# A nanobody against a KANL3/Tex30 alpha/beta hydrolase-like domain

The starting design is a nanobody that sits on the C-terminal part of its target, using both its CDR loops and its framework. The target is a KANL3/Tex30 alpha/beta hydrolase-like domain-containing protein from Oceanospirillales, possibly just one domain of it. All structures and binding effects described here are computed, not measured.

Target sequence: MIIEGRAEKARILLAHGAGAPMDSLFMTQLAAALATDGVEVIRFEFPYMQKRRIDGKKRPPDRQGVLLEYFTRLIEQFSHDGLPLWLAGKSMGGRMATMLADHPAVTGCFVYGYPFYPPGKQDRPRIEHLFSVSKPIHIFQGCRDNLGRKEVVDEYRLSGSVALHWLVDGDHDLKPRKITGITQDEHIADAVESTLKIINRHH

Starting nanobody: QVQLQESGGGLVQAGGSLRLSCVASGRTLSDDIIVWFRQAPGKERKFVAAIMGEATSYAESVKGRFTISRDNAKNTVHLQMNSLKPEDTAVYYCHSLDLDGENEYWGKGTQVTVSS

Residues are numbered sequentially along each chain, not by an antibody scheme. In the nanobody's CDR2, A50, M52 and S57 gather around target V168, with M52 also reaching target C143, while A55 rests on target W166. I33 of CDR1 lies against target D169. In CDR3, L97 and E104 cover target I179, and L99 and D100 make backbone hydrogen bonds to target R177.

Framework residues F37 and F47 cover the target's T180 to I182 stretch, and F47 also meets target E186. Framework K63 forms salt bridges with target D190 and E193, though the nanobody's E60 brings a like charge near both.

Each step changes the nanobody and is compared with the reference, the best design so far.

## CDR2 and CDR3 together

What does S57N/L97F/G101S/E104H, spanning CDR2 and CDR3, do to the starting design? Predicted binding is greatly reduced, and the reference stays. Before the change, S57 touches target V168, L97 and E104 lie on target I179, and G101 grazes target R177. The variant finds no reliable placement, so its contacts cannot be read. Two new rings might crowd I179, but no single change can be blamed.

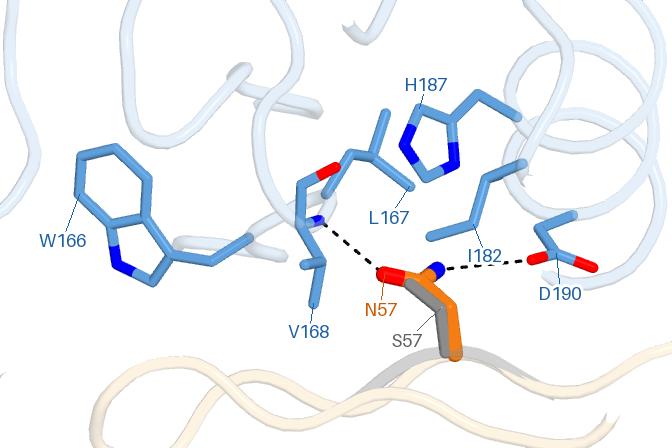
S57N near target V168, I182 and D190, with the old side chain gray, the new one orange and target residues blue, as in all close-ups. The close-ups each come from a single predicted structure, whose polar contacts are dashed; the text goes by what most predictions agree on, which may be fewer bonds.

How does A50E/Y58D in CDR2 fare alongside L97V/D98N in CDR3? The combination is predicted to be severely damaging, and the model cannot settle on a binding position. In the reference, A50 meets target V168 and L97 meets target I179, while D98 only brushes target R177 and Y58 has no lasting contact. A charge against valine and a shorter side chain at I179 are both plausible costs, but neither is tested alone.

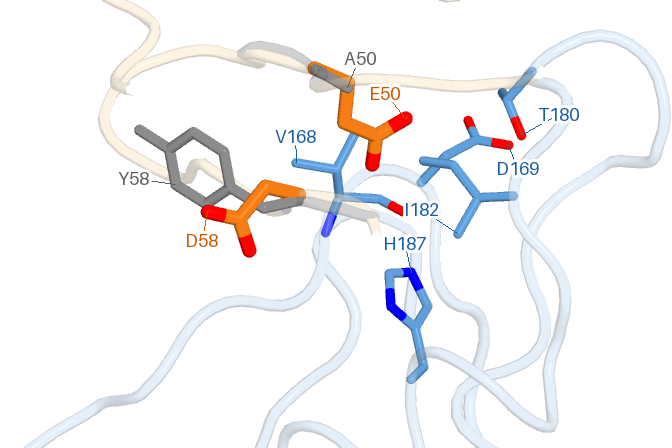
A50E/Y58D laid onto the reference's pose, with target V168, D169 and I182.

## The CDR2 strands and turn

What if S57I is the only change? It is expected to be a far weaker binder and is discarded. The serine's contact with target V168 gives way to a complex with no dependable pose. Isoleucine might seem a natural partner for valine, but its branch close to the backbone may need room that this spot lacks.

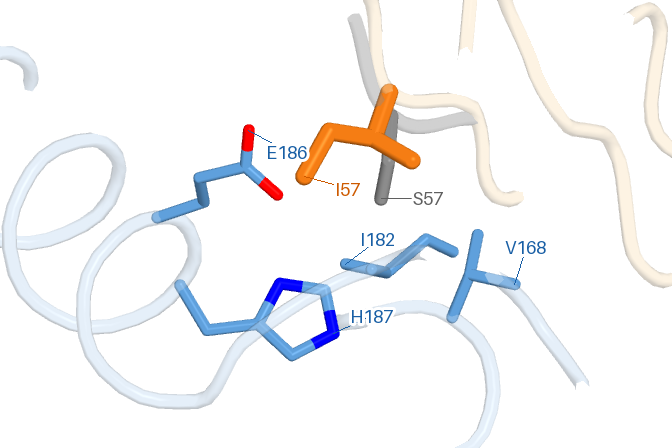
S57I with target V168, I182, E186 and H187.

What about A55V, two residues away? The modelled interface improves, and this becomes the reference. Alanine touches only target W166, whereas valine also reaches target C143, K150 and V168. Its extra methyl groups probably fill a shallow, largely nonpolar hollow between the tryptophan on its strand and the neighbouring loops and helix.

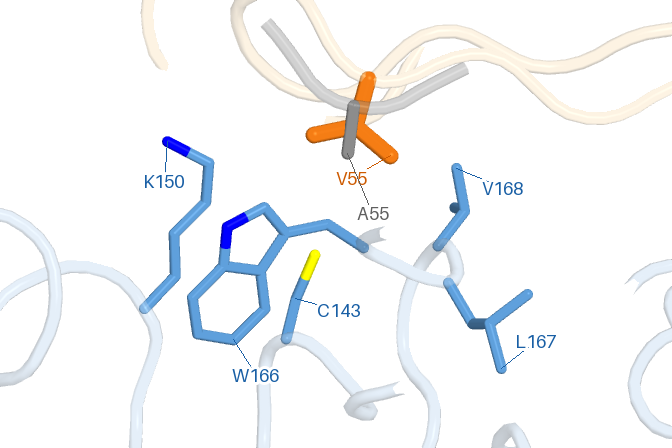
A55V among target C143, K150, W166 and V168.

## CDR3 and the neighbouring loops

Does D98T in CDR3 make a difference? It outperforms the reference in silico and is carried forward with A55V. Aspartate and threonine both merely skim target R177, so the contacts do not explain the gain. An effect on the loop's own shape is possible.

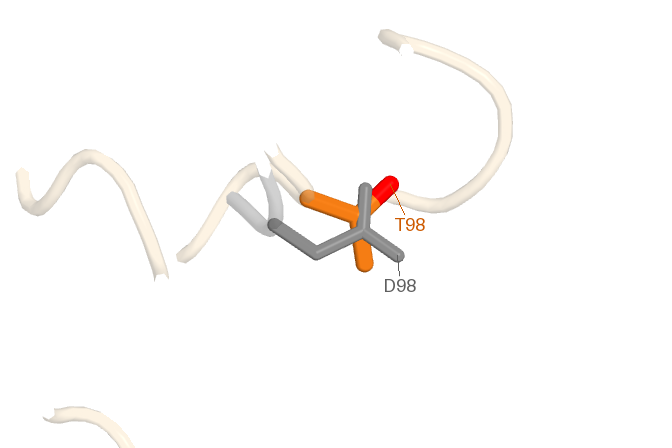
D98T, with no target residue close enough to be drawn.

What follows from V35I/V55F/Y58W/L99Y, which touches every CDR? The variant underperforms badly in silico and is dropped. It has no trustworthy pose to set against the reference, where V55 fills its hollow, L99 hydrogen-bonds through the backbone to target R177, and V35 and Y58 graze target T180 and D190, respectively. Phenylalanine may be too large for the space that suits valine, though every side chain here grows.

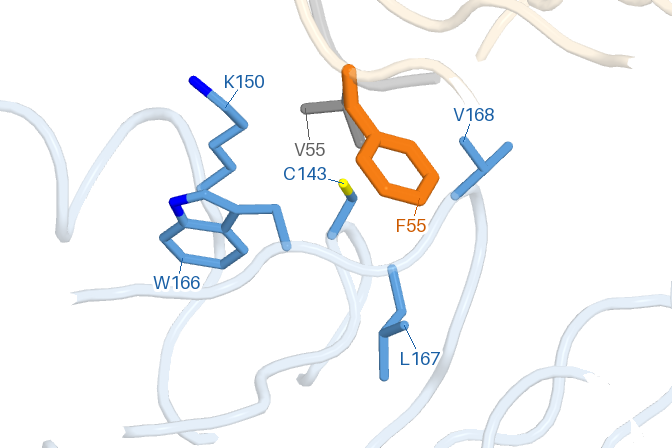
V55F laid onto the reference's pose, with target C143, K150, W166 and V168.

And M52K/E54V/S57N in CDR2, joined by G101S in CDR3? The modelled interface deteriorates sharply, leaving the reference in place. M52 starts against target C143 and V168, S57 against V168, and G101 at the fringe of target R177. E54 has a salt bridge to target K150, although it also lies near the like charge of target D154. Valine cannot keep that bridge, and lysine puts a charge on a nonpolar patch. With no clear pose for the variant, these remain possible causes only.

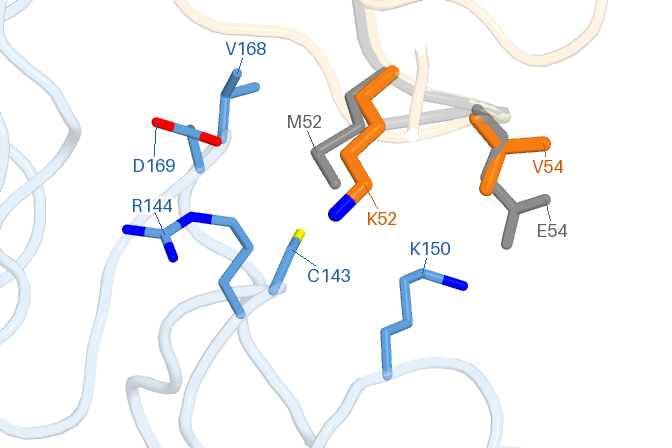
M52K/E54V laid onto the reference's pose, with target C143, R144, K150 and V168.

## The flanks of CDR2

How does M52E behave alone? Predicted binding is reduced by a wide margin, so methionine stays. Glutamate keeps the contacts with target C143 and V168 and adds a hydrogen bond to the backbone of target D169. Elsewhere, V55 reaches target L167 and E60 no longer sits close to target D190. These contacts look favourable and do not explain the loss. Removing water from a carboxylate near an acidic residue may be costly in this setting.

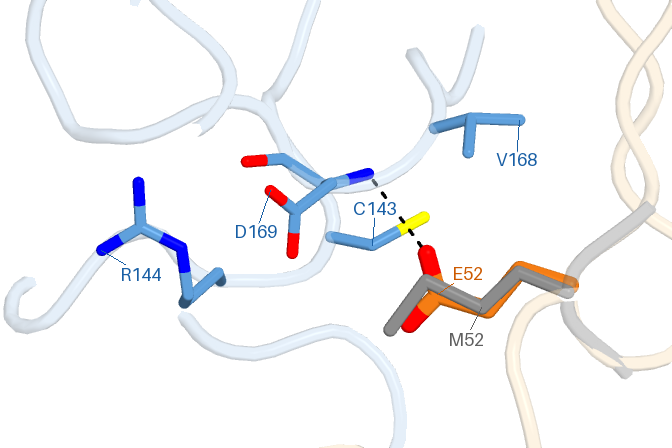
M52E beside target C143, R144, V168 and D169.

What does S57K bring? It is predicted to be tolerated, with binding essentially unchanged, and is not adopted. Lysine retains serine's contact with target V168, extends to target I182 and forms a salt bridge with target D190. Unlike isoleucine it is unbranched, which may let it thread past V168. The new contacts yield no net gain here, perhaps because holding a flexible side chain still has a price.

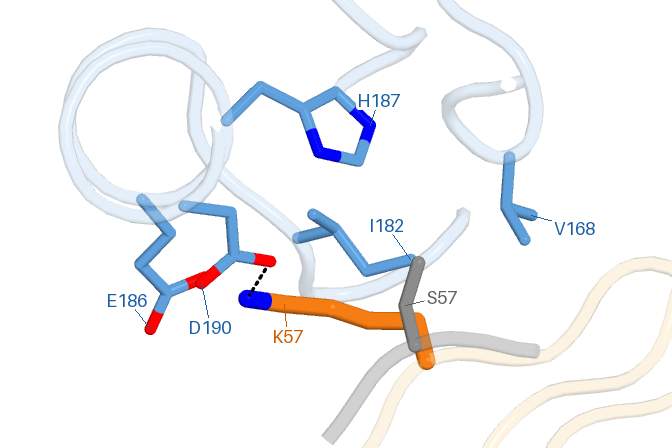
S57K with target V168, I182, E186 and D190.

Next door, what is the effect of Y58W by itself? This variant is expected to be a weaker binder and is set aside. Either ring only grazes target D190, but the surroundings shift. V35 gains target I182, A50 settles against target V168, and S57 hydrogen-bonds to the V168 backbone. E60 is no longer near target D190 and E193, while F47 loses target G181. That lost framework contact may matter, though the mixed picture gives no clear cause.

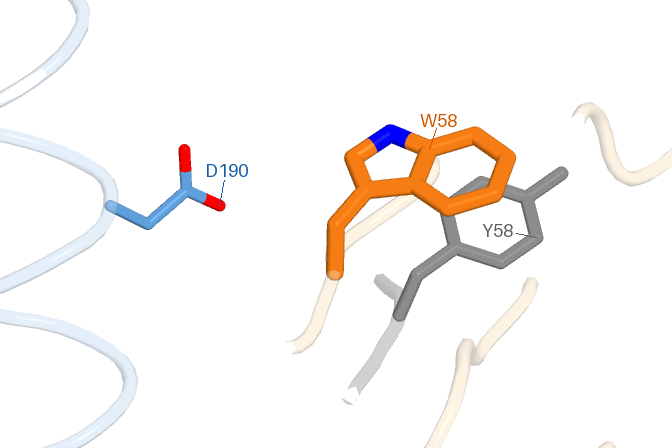
Y58W near target D190.

## The tip and far side of CDR3

How does the loop respond to D100F? Predicted binding is reduced, and the reference is retained. By now D100 has only a glancing contact with target R177, and phenylalanine does no more. The contacts offer little explanation, but the ring apparently finds nothing to bury itself against.

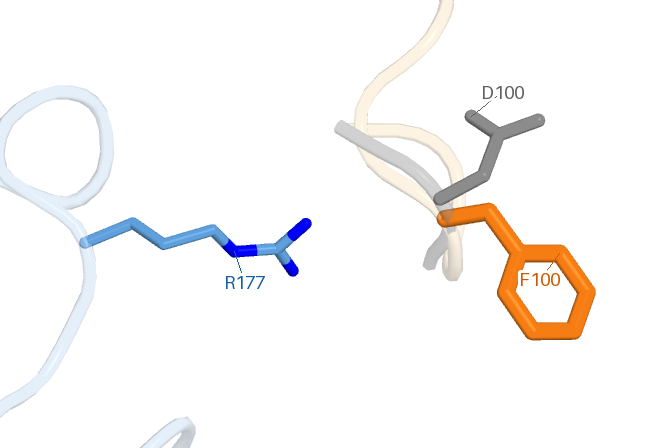
D100F near target R177.

What happens with E104L, further along CDR3? It underperforms in silico and is not kept. Leucine lies on target I179 just as glutamate does. Elsewhere, S57 gains a hydrogen bond to the target V168 backbone, K63 rests against target E193, and E60 parts from target D190. None of this accounts for the decline, but a more hydrophobic partner for I179 is evidently not enough.

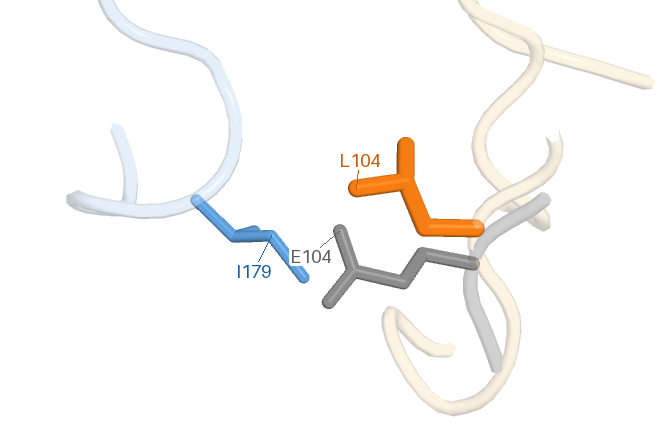
E104L beside target I179.

## Across the CDR face

What comes of T28S/M52E/S57K/D100S, spread over all the CDRs? The set is predicted to be advantageous and becomes the reference. Replacing methionine with E52 keeps target C143, gives up target V168 and adds the hydrogen bond to the target D169 backbone. K57 keeps serine's contact with V168 and adds target I182 and the salt bridge to target D190, while E60 is no longer close to D190. Position 28 stays clear of the target, and position 100 still only skims target R177.

Alone, M52E is predicted to be very damaging and S57K neutral, so the effects seem to depend on context. K57 or the loss of D100 could offset the negative charge added at 52, but no step isolates the source of the gain.

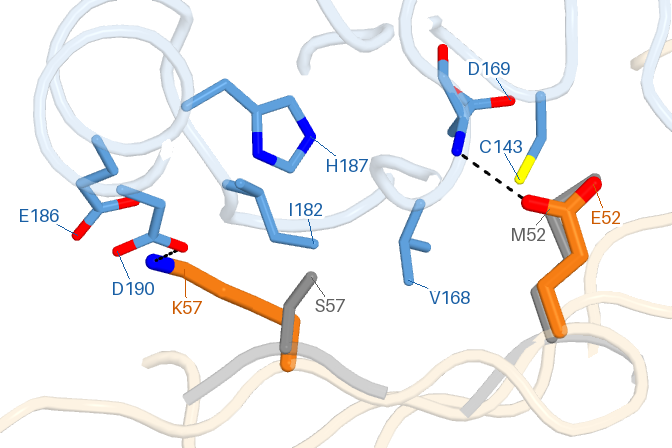
M52E/S57K with target C143, V168, D169, I182 and D190.

With that reference, what does G53D do in the CDR2 turn? The modelled interface deteriorates greatly, so glycine stays. Glycine has no steady contact, while aspartate forms a salt bridge with target K150 but also approaches target D154. E52 now sits near the like charge of target D169 as well. These repulsions, perhaps with the loss of glycine's flexibility, seem to outweigh the bridge.

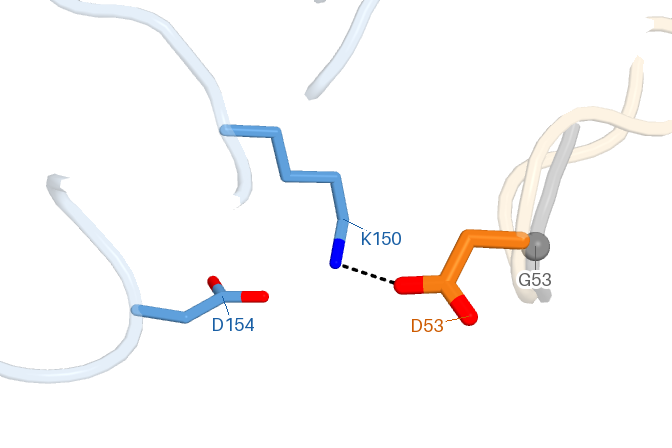
G53D with target K150 and D154.

How does L97K fare in CDR3? It is predicted to be highly damaging and is rejected. Leucine gives target I179 a nonpolar partner. Lysine still touches I179 and also reaches target R177, but this brings positive charges together, the likeliest reason for the loss.

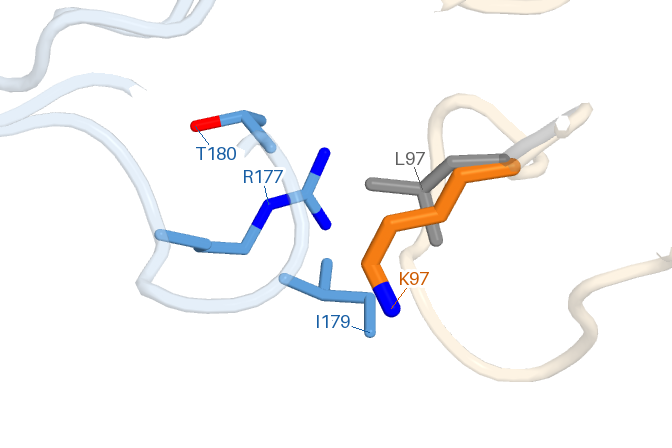
L97K with target R177, I179 and T180.

What if E52I makes that CDR2 position nonpolar again? The result is expected to be a much weaker binder, and E52 remains. Glutamate's contact with target C143 and its bond to the target D169 backbone give way to an unresolved pose. Isoleucine cannot make that side-chain hydrogen bond, but neither can methionine, which serves in earlier references. Shape may therefore matter too, since both methionine and glutamate are unbranched near the backbone.

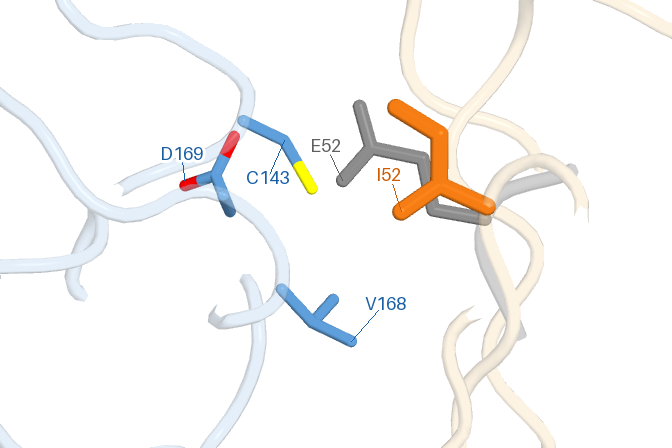
E52I with target C143, V168 and D169.

What is the outcome of K57R in CDR2 with H95N/L97M/L99I in CDR3? Predicted binding is sharply reduced, and the reference holds. R57 keeps target I182 and D190 and adds a salt bridge to target E186, but leaves target V168. N95 loses the histidine's contact with target I179. M97 stays on I179 and extends to target R177, while I99 preserves the backbone bond to R177. The lost contacts at V168 and I179 may outweigh the extra bridge, though the changes cannot be separated.

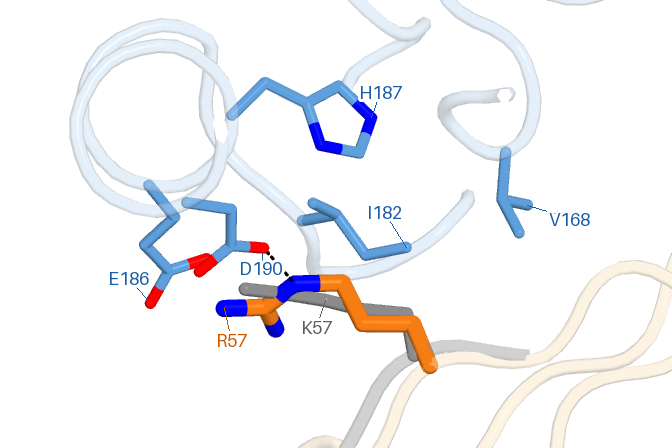
K57R with target V168, I182, E186 and D190.

What does G101I do at the tip of CDR3? It underperforms in silico and is left out. Glycine brushes target R177, whereas isoleucine has no steady contact at all. The larger side chain buries nothing against the target and may restrict a turn that relies on glycine.

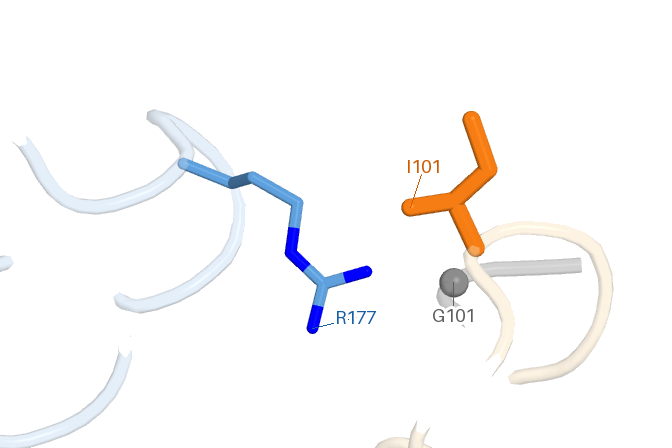
G101I near target R177.

## The complete interface

The best design overall carries T28S/M52E/A55V/S57K/D98T/D100S. It far outperforms the start in silico, and its interface is predicted with confidence.

Final nanobody: QVQLQESGGGLVQAGGSLRLSCVASGRSLSDDIIVWFRQAPGKERKFVAAIEGEVTKYAESVKGRFTISRDNAKNTVHLQMNSLKPEDTAVYYCHSLTLSGENEYWGKGTQVTVSS

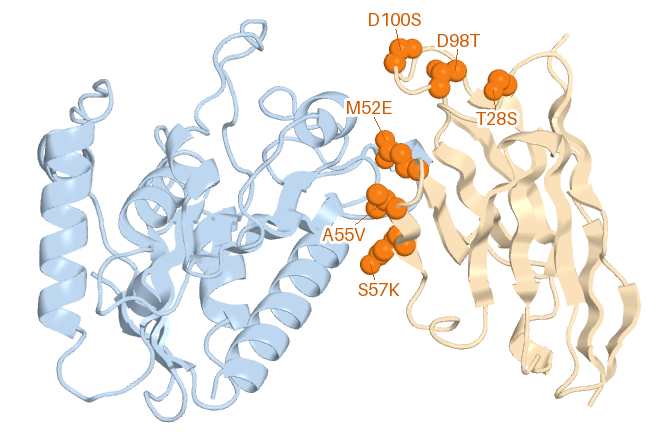
The whole final complex, with the target pale blue, the nanobody pale orange and side chains that differ from the start as orange spheres.

The predictions favor a compact hydrophobic side chain at nanobody position 55, among target C143, K150, W166 and V168. They favor unbranched reach at 52 and 57, where E52 bonds to the target D169 backbone and K57 crosses target V168 and I182 to D190. Glutamate at 52 succeeds in the model only with its accompanying changes. In CDR3, the favored arrangement has H95 and a nonpolar L97 on target I179, the L99 backbone bond to target R177, and threonine at 98. I33 on target D169, the F37 and F47 rings over target T180 to I182, and K63 paired with target D190 complete the interface, though none is varied here.

The predictions disfavor isoleucine at 52 or 57, an acid at 53 near target D154, a positive charge at 97 near target R177, and larger or more hydrophobic replacements at the peripheral positions 58, 100, 101 and 104. On this surface, an added salt bridge alone is no guarantee of better predicted binding.